User: The target is an ArnR1-like winged helix-turn-helix domain-containing protein.

Target sequence: MVLLIHYYVMPGRVVRHLRETRFLKRRSRLDIYLDVLSSIHRLSGFTGWAKFTRVMYMANLNPATLKERLKELSYLDMIVWNEHGLRLTGKGYSFLKELSGLLEKYGISAVPR

Starting antibody Fv, with heavy (HC) and light (LC) chains each numbered sequentially: VH: QVQLQESGPGLVKPSETLSLTCTVSGFTDDYFISHWVRQAPGKGLEWLGVINYELNTGYNTPFTSRLTISVDTSKNQFSLKLSSVTAADTAVYYCARKDFDDRLHWGQGTLVTVSS VL: EIVLTQSPDFQSVTPKEKVTITCRASQSVDSELHWYQQKPDQSPKLLIKHVTELASGIPSRFSGSGSGTDFTLTINSLEAEDAATYYCQQSNDDSSTFGQGTKLEIK

All structures and binding effects here are predictions, not measurements, and may be mistaken.

How does the first trial, HC D101→Y + LC D93→V, fare?

Reply: It ranks lower than the start, which remains the running best. The edits replace acidic residues in CDR-H3 and CDR-L3 with more hydrophobic ones. Neither design settles reliably on the target, so contacts cannot explain the drop.

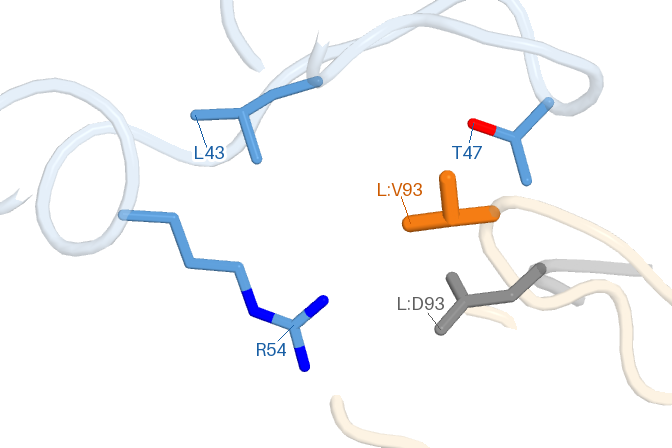
LC D93→V with target L43, T47 and R54, showing the old side chain in gray, the new one in orange and target residues in blue. Only one of the repeated predictions is pictured each time, with dashes for its possible hydrogen bonds; the text goes by what most predictions agree on, which may be fewer bonds.

User: What about HC Y31→E + HC Y53→D?

Reply: Predicted affinity decreases. Aromatic rings in CDR-H1 and CDR-H2 give way to carboxylates, but the binding geometry is too uncertain to say what is lost.

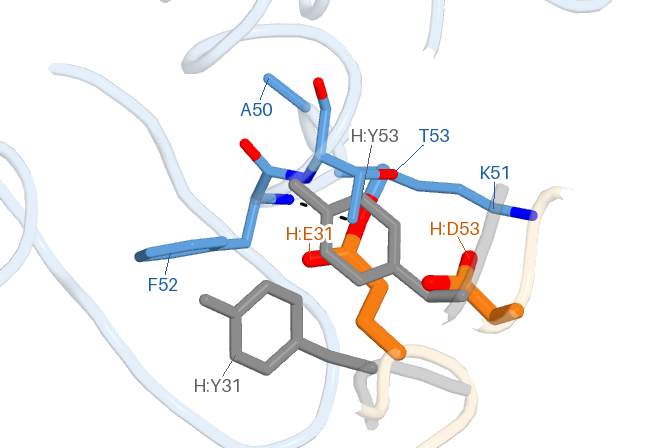
HC Y31→E + HC Y53→D with target A50, K51, F52 and T53, the old binder superimposed on the new pose.

User: And HC T57→Q + LC D30→Y?

Reply: This pair comes out behind the start in the prediction. It lengthens a polar side chain in CDR-H2 and swaps an acid for a ring in CDR-L1, with no dependable complex to interpret.

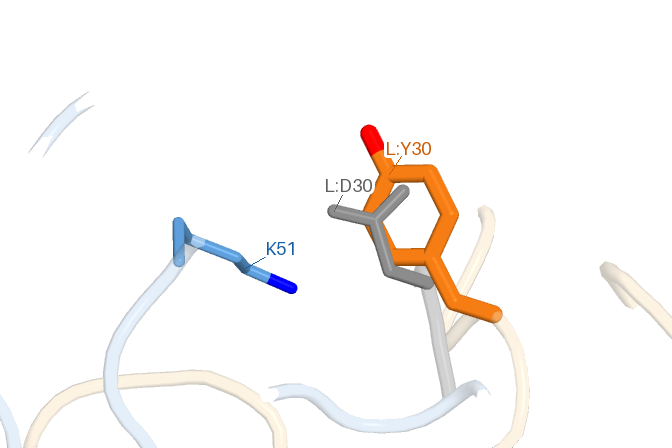
LC D30→Y with target K51.

User: What does HC D30→R + HC D102→R do?

Reply: It ranks lower. Reversing these charges in CDR-H1 and CDR-H3 leaves the antibody's placement unresolved, so the cause is unclear.

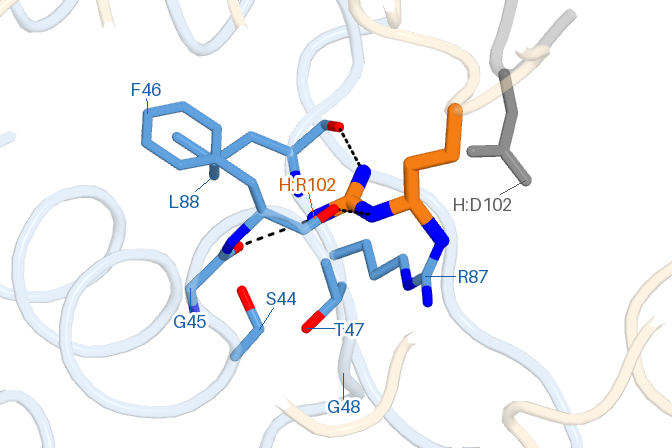
HC D102→R with target S44 through G48, R87 and L88, the old binder superimposed on the new pose.

User: How about HC Y31→F + LC E53→D?

Reply: Predicted affinity decreases, and the start is still the running best. CDR-H1 loses a hydroxyl and an acid in CDR-L2 gets shorter, but there are no trustworthy contacts to compare.

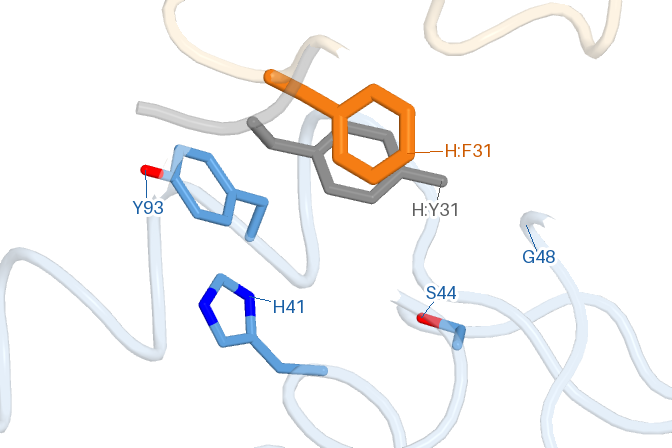
HC Y31→F with target H41, S44, G48 and Y93.

User: What happens with LC E32→W?

Reply: It ranks higher and becomes the running best. With glutamate at this CDR-L1 position, the antibody has no well-defined placement. With tryptophan it has one, and the ring rests against target T47, W49 and H84. A broad aromatic surface probably suits these loop residues better than a flexible, charged side chain that is costly to take out of water.

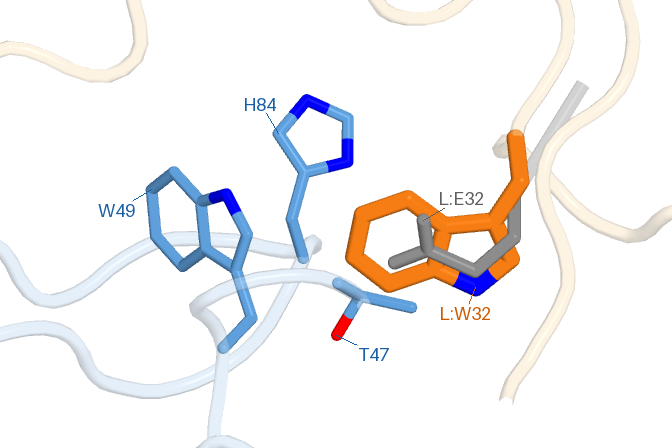
LC E32→W with target T47, W49 and H84.

User: From there, what about HC I33→V + LC W32→R?

Reply: The variant falls far behind in the prediction. In the running best, HC I33 in CDR-H1 touches target F46, while LC W32 meets target T47, W49 and H84. After the edits, no reliable pose remains. Losing the tryptophan is a plausible cause given the previous trial, though the shorter valine may contribute.

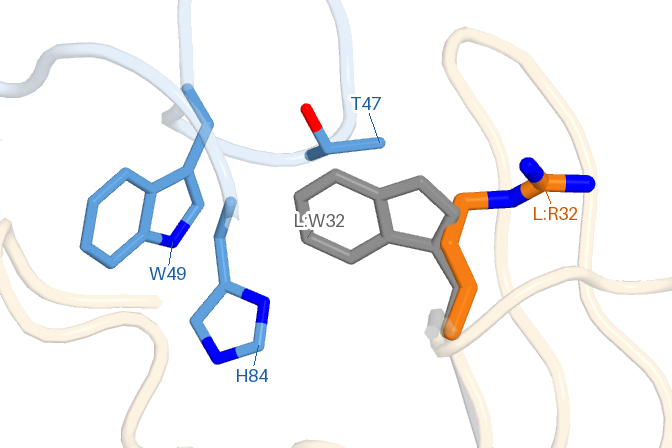
LC W32→R with target T47, W49 and H84, the variant superimposed on the earlier design's pose.

User: How does HC F100→S + LC H50→L compare?

Reply: It ranks about level, so neither edit is kept. HC F100 in CDR-H3 lies against target T89, G90 and Y93, and its backbone hydrogen-bonds to target R87. Serine keeps the Y93 contact and makes a backbone-to-backbone bond with G90 instead. In CDR-L2, leucine retains histidine's contact with target H84 and also reaches W49.

Elsewhere, HC D29 and HC Y31 engage target Y93 and HC D101 bonds to the backbone of target G90, while HC D102 loses its hydrogen bond and packing with target W49. The gains and losses may cancel.

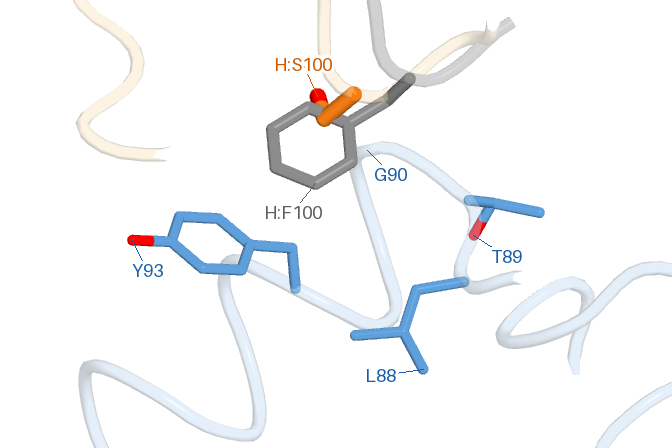
HC F100→S with target L88, T89, G90 and Y93.

User: And HC E54→S?

Reply: Predicted affinity is essentially unchanged, and the glutamate stays. This CDR-H2 residue only grazes target R42, and serine makes no lasting contact, so there seems little to lose in this design.

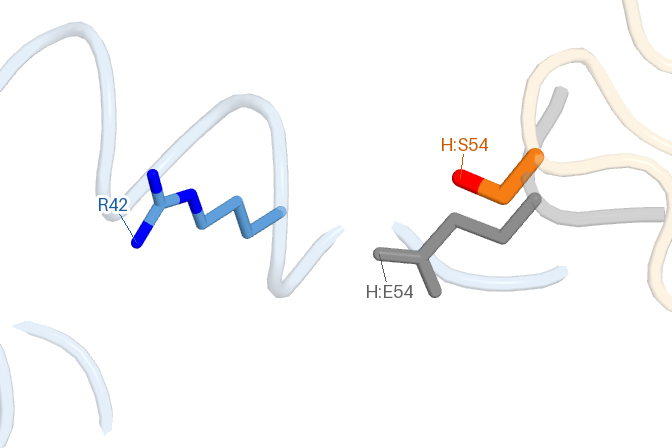
HC E54→S with target R42.

User: What comes of HC Y53→H + LC S91→I?

Reply: The pair comes out ahead in the prediction, and both edits join LC W32 in the running best. HC Y53 hydrogen-bonds to the backbone of target H41, S44 and G45, whereas histidine keeps only the bond and packing with H41. In CDR-L3, LC S91 just brushes target T47, while isoleucine presses against target F46.

HC E54 also settles against target R42, and LC D93 bonds to the backbone of target F46 as LC D94 loses its contact there. Better hydrophobic cover for F46 could explain the gain, but neither edit is tested alone.

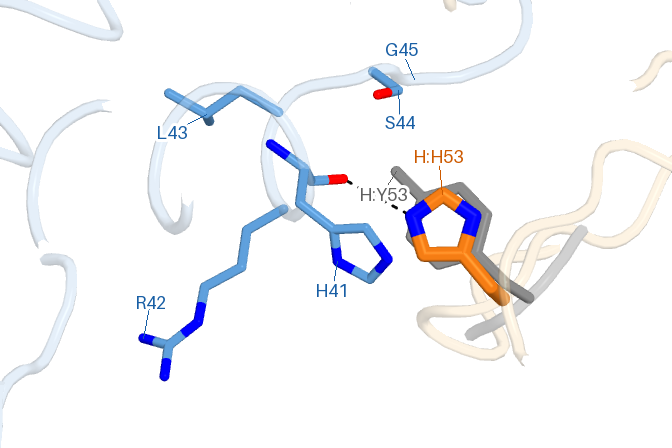
HC Y53→H with target H41 through G45.

User: What does LC H50→L do by itself?

Reply: It ranks lower than the running best. Leucine again touches target W49 as well as H84, where histidine touches only H84, so the contacts do not explain the decline. Histidine's polarity or flat shape may fit better here. The earlier tie involved another edit and a different background, either of which could have masked a cost.

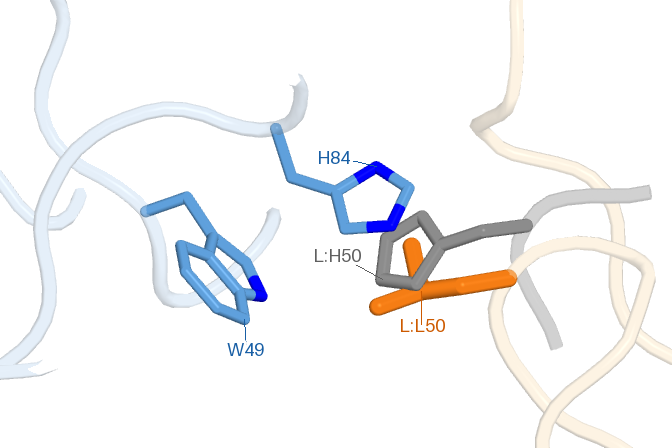
LC H50→L with target W49 and H84.

User: How about HC E54→H + HC G58→P?

Reply: Predicted affinity decreases sharply. Histidine still lies against target R42, and proline contacts target F46, which glycine hardly reaches. However, HC N52 and HC H53 lose their hydrogen bonds to the backbone of target G45 and H41, respectively, and LC I91 leaves target F46. Proline may distort CDR-H2, and removing an acid beside arginine may also hurt.

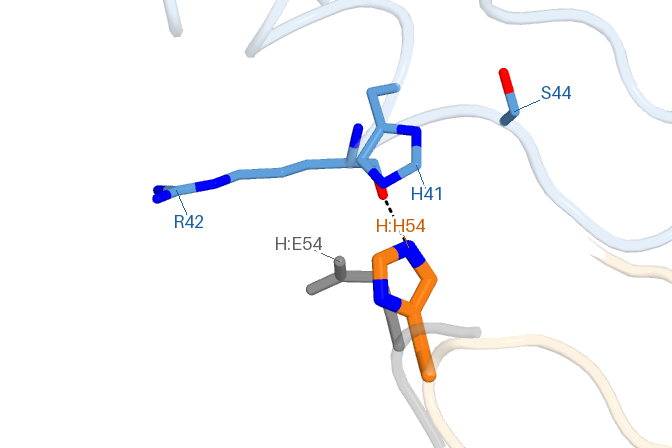
HC E54→H with target H41, R42 and S44.

User: And HC T28→S + HC N52→D?

Reply: This ranks far lower. HC T28 in CDR-H1 has no persistent target contact, whereas HC N52 bonds to the backbone of target G45 and lies against F46. The variant cannot be placed reliably. Aspartate lacks asparagine's side-chain hydrogen-bond donor, which could matter, but the trial does not separate the edits.

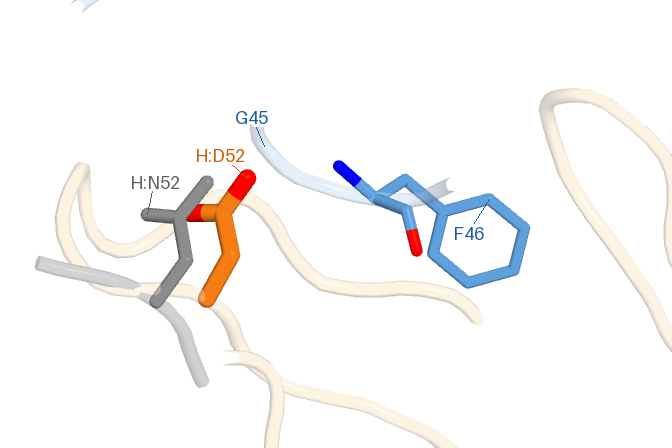
HC N52→D with target G45 and F46.

User: What is the effect of HC D29→L?

Reply: It comes out far behind in the prediction. The aspartate has no stable target contact in the running best, yet with leucine the pose becomes uncertain. Direct contacts do not account for this; the aspartate may support the shape of CDR-H1 or provide a useful charge near a basic target.

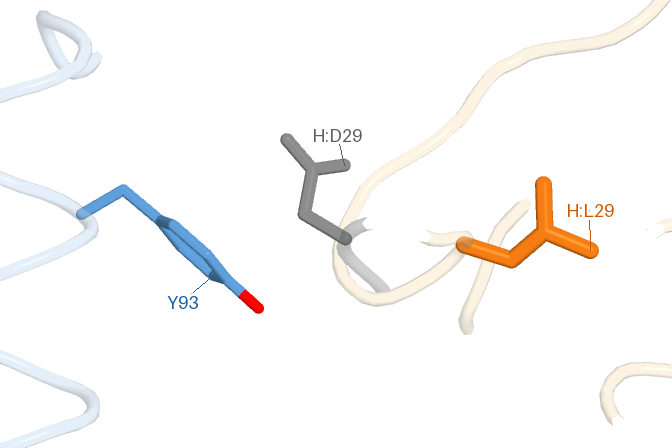
HC D29→L with target Y93, the variant superimposed on the earlier design's pose.

User: How does HC N56→R + HC F100→L fare?

Reply: Predicted affinity increases greatly, making this the running best. Arginine in CDR-H2 lies against target F46 as asparagine does, and leucine preserves phenylalanine's backbone bond to target R87 and its contact with Y93. The partners are unchanged, so they do not explain the gain. Arginine's long chain may cover F46 better, or leucine may fit more easily beside Y93, but neither can be credited alone.

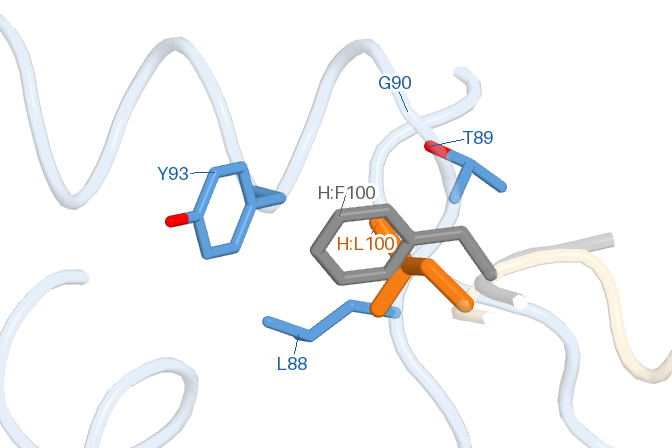
HC F100→L with target L88, T89, G90 and Y93.

User: Which design is best overall?

Reply: The one carrying HC Y53→H + HC N56→R + HC F100→L + LC E32→W + LC S91→I. It ranks far higher than the start, and its interface is predicted with confidence.

Final sequence: VH: QVQLQESGPGLVKPSETLSLTCTVSGFTDDYFISHWVRQAPGKGLEWLGVINHELRTGYNTPFTSRLTISVDTSKNQFSLKLSSVTAADTAVYYCARKDLDDRLHWGQGTLVTVSS VL: EIVLTQSPDFQSVTPKEKVTITCRASQSVDSWLHWYQQKPDQSPKLLIKHVTELASGIPSRFSGSGSGTDFTLTINSLEAEDAATYYCQQINDDSSTFGQGTKLEIK

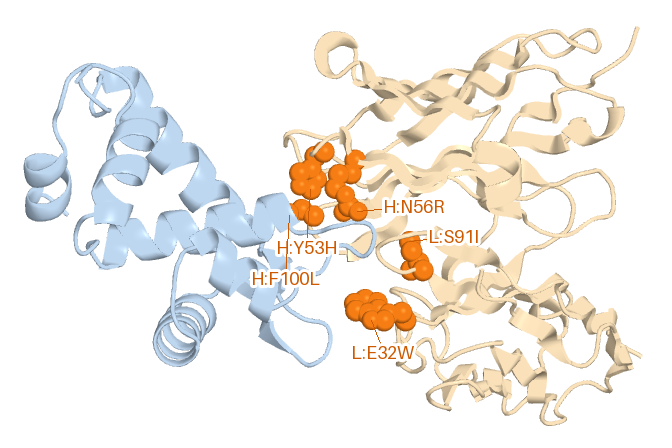
The whole final complex, with the target in pale blue, the binder in pale orange and side chains that differ from the start as orange spheres.

User: What does this target want from a binder?

Reply: The predictions favor a large aromatic side chain at LC 32, against target T47, W49 and H84, which is the only gain traced to a single edit. Nearby, they prefer histidine to leucine at LC 50.

They also favor enclosing target F46, here with hydrophobic HC I33 and V50 alongside HC N52 and R56. LC I91 touches it when introduced, though that contact is not evident in the final model. Hydrogen bonds from HC N52, H53 and K98 hold the target backbone at G45, H41 and T47, respectively.

Target Y93 is met by HC D29, D30 and L100. Leucine at HC 100 belongs to the best design, although phenylalanine and serine also reach that ring. Acidic HC D30 and E54 form salt bridges with target K97 and R42, though serine is tolerated at HC 54 in an earlier background.

The predictions argue against glutamate at LC 32 and leucine at HC 29. On the weaker evidence of paired edits, they also discourage arginine at LC 32, aspartate at HC 52 and proline at HC 58.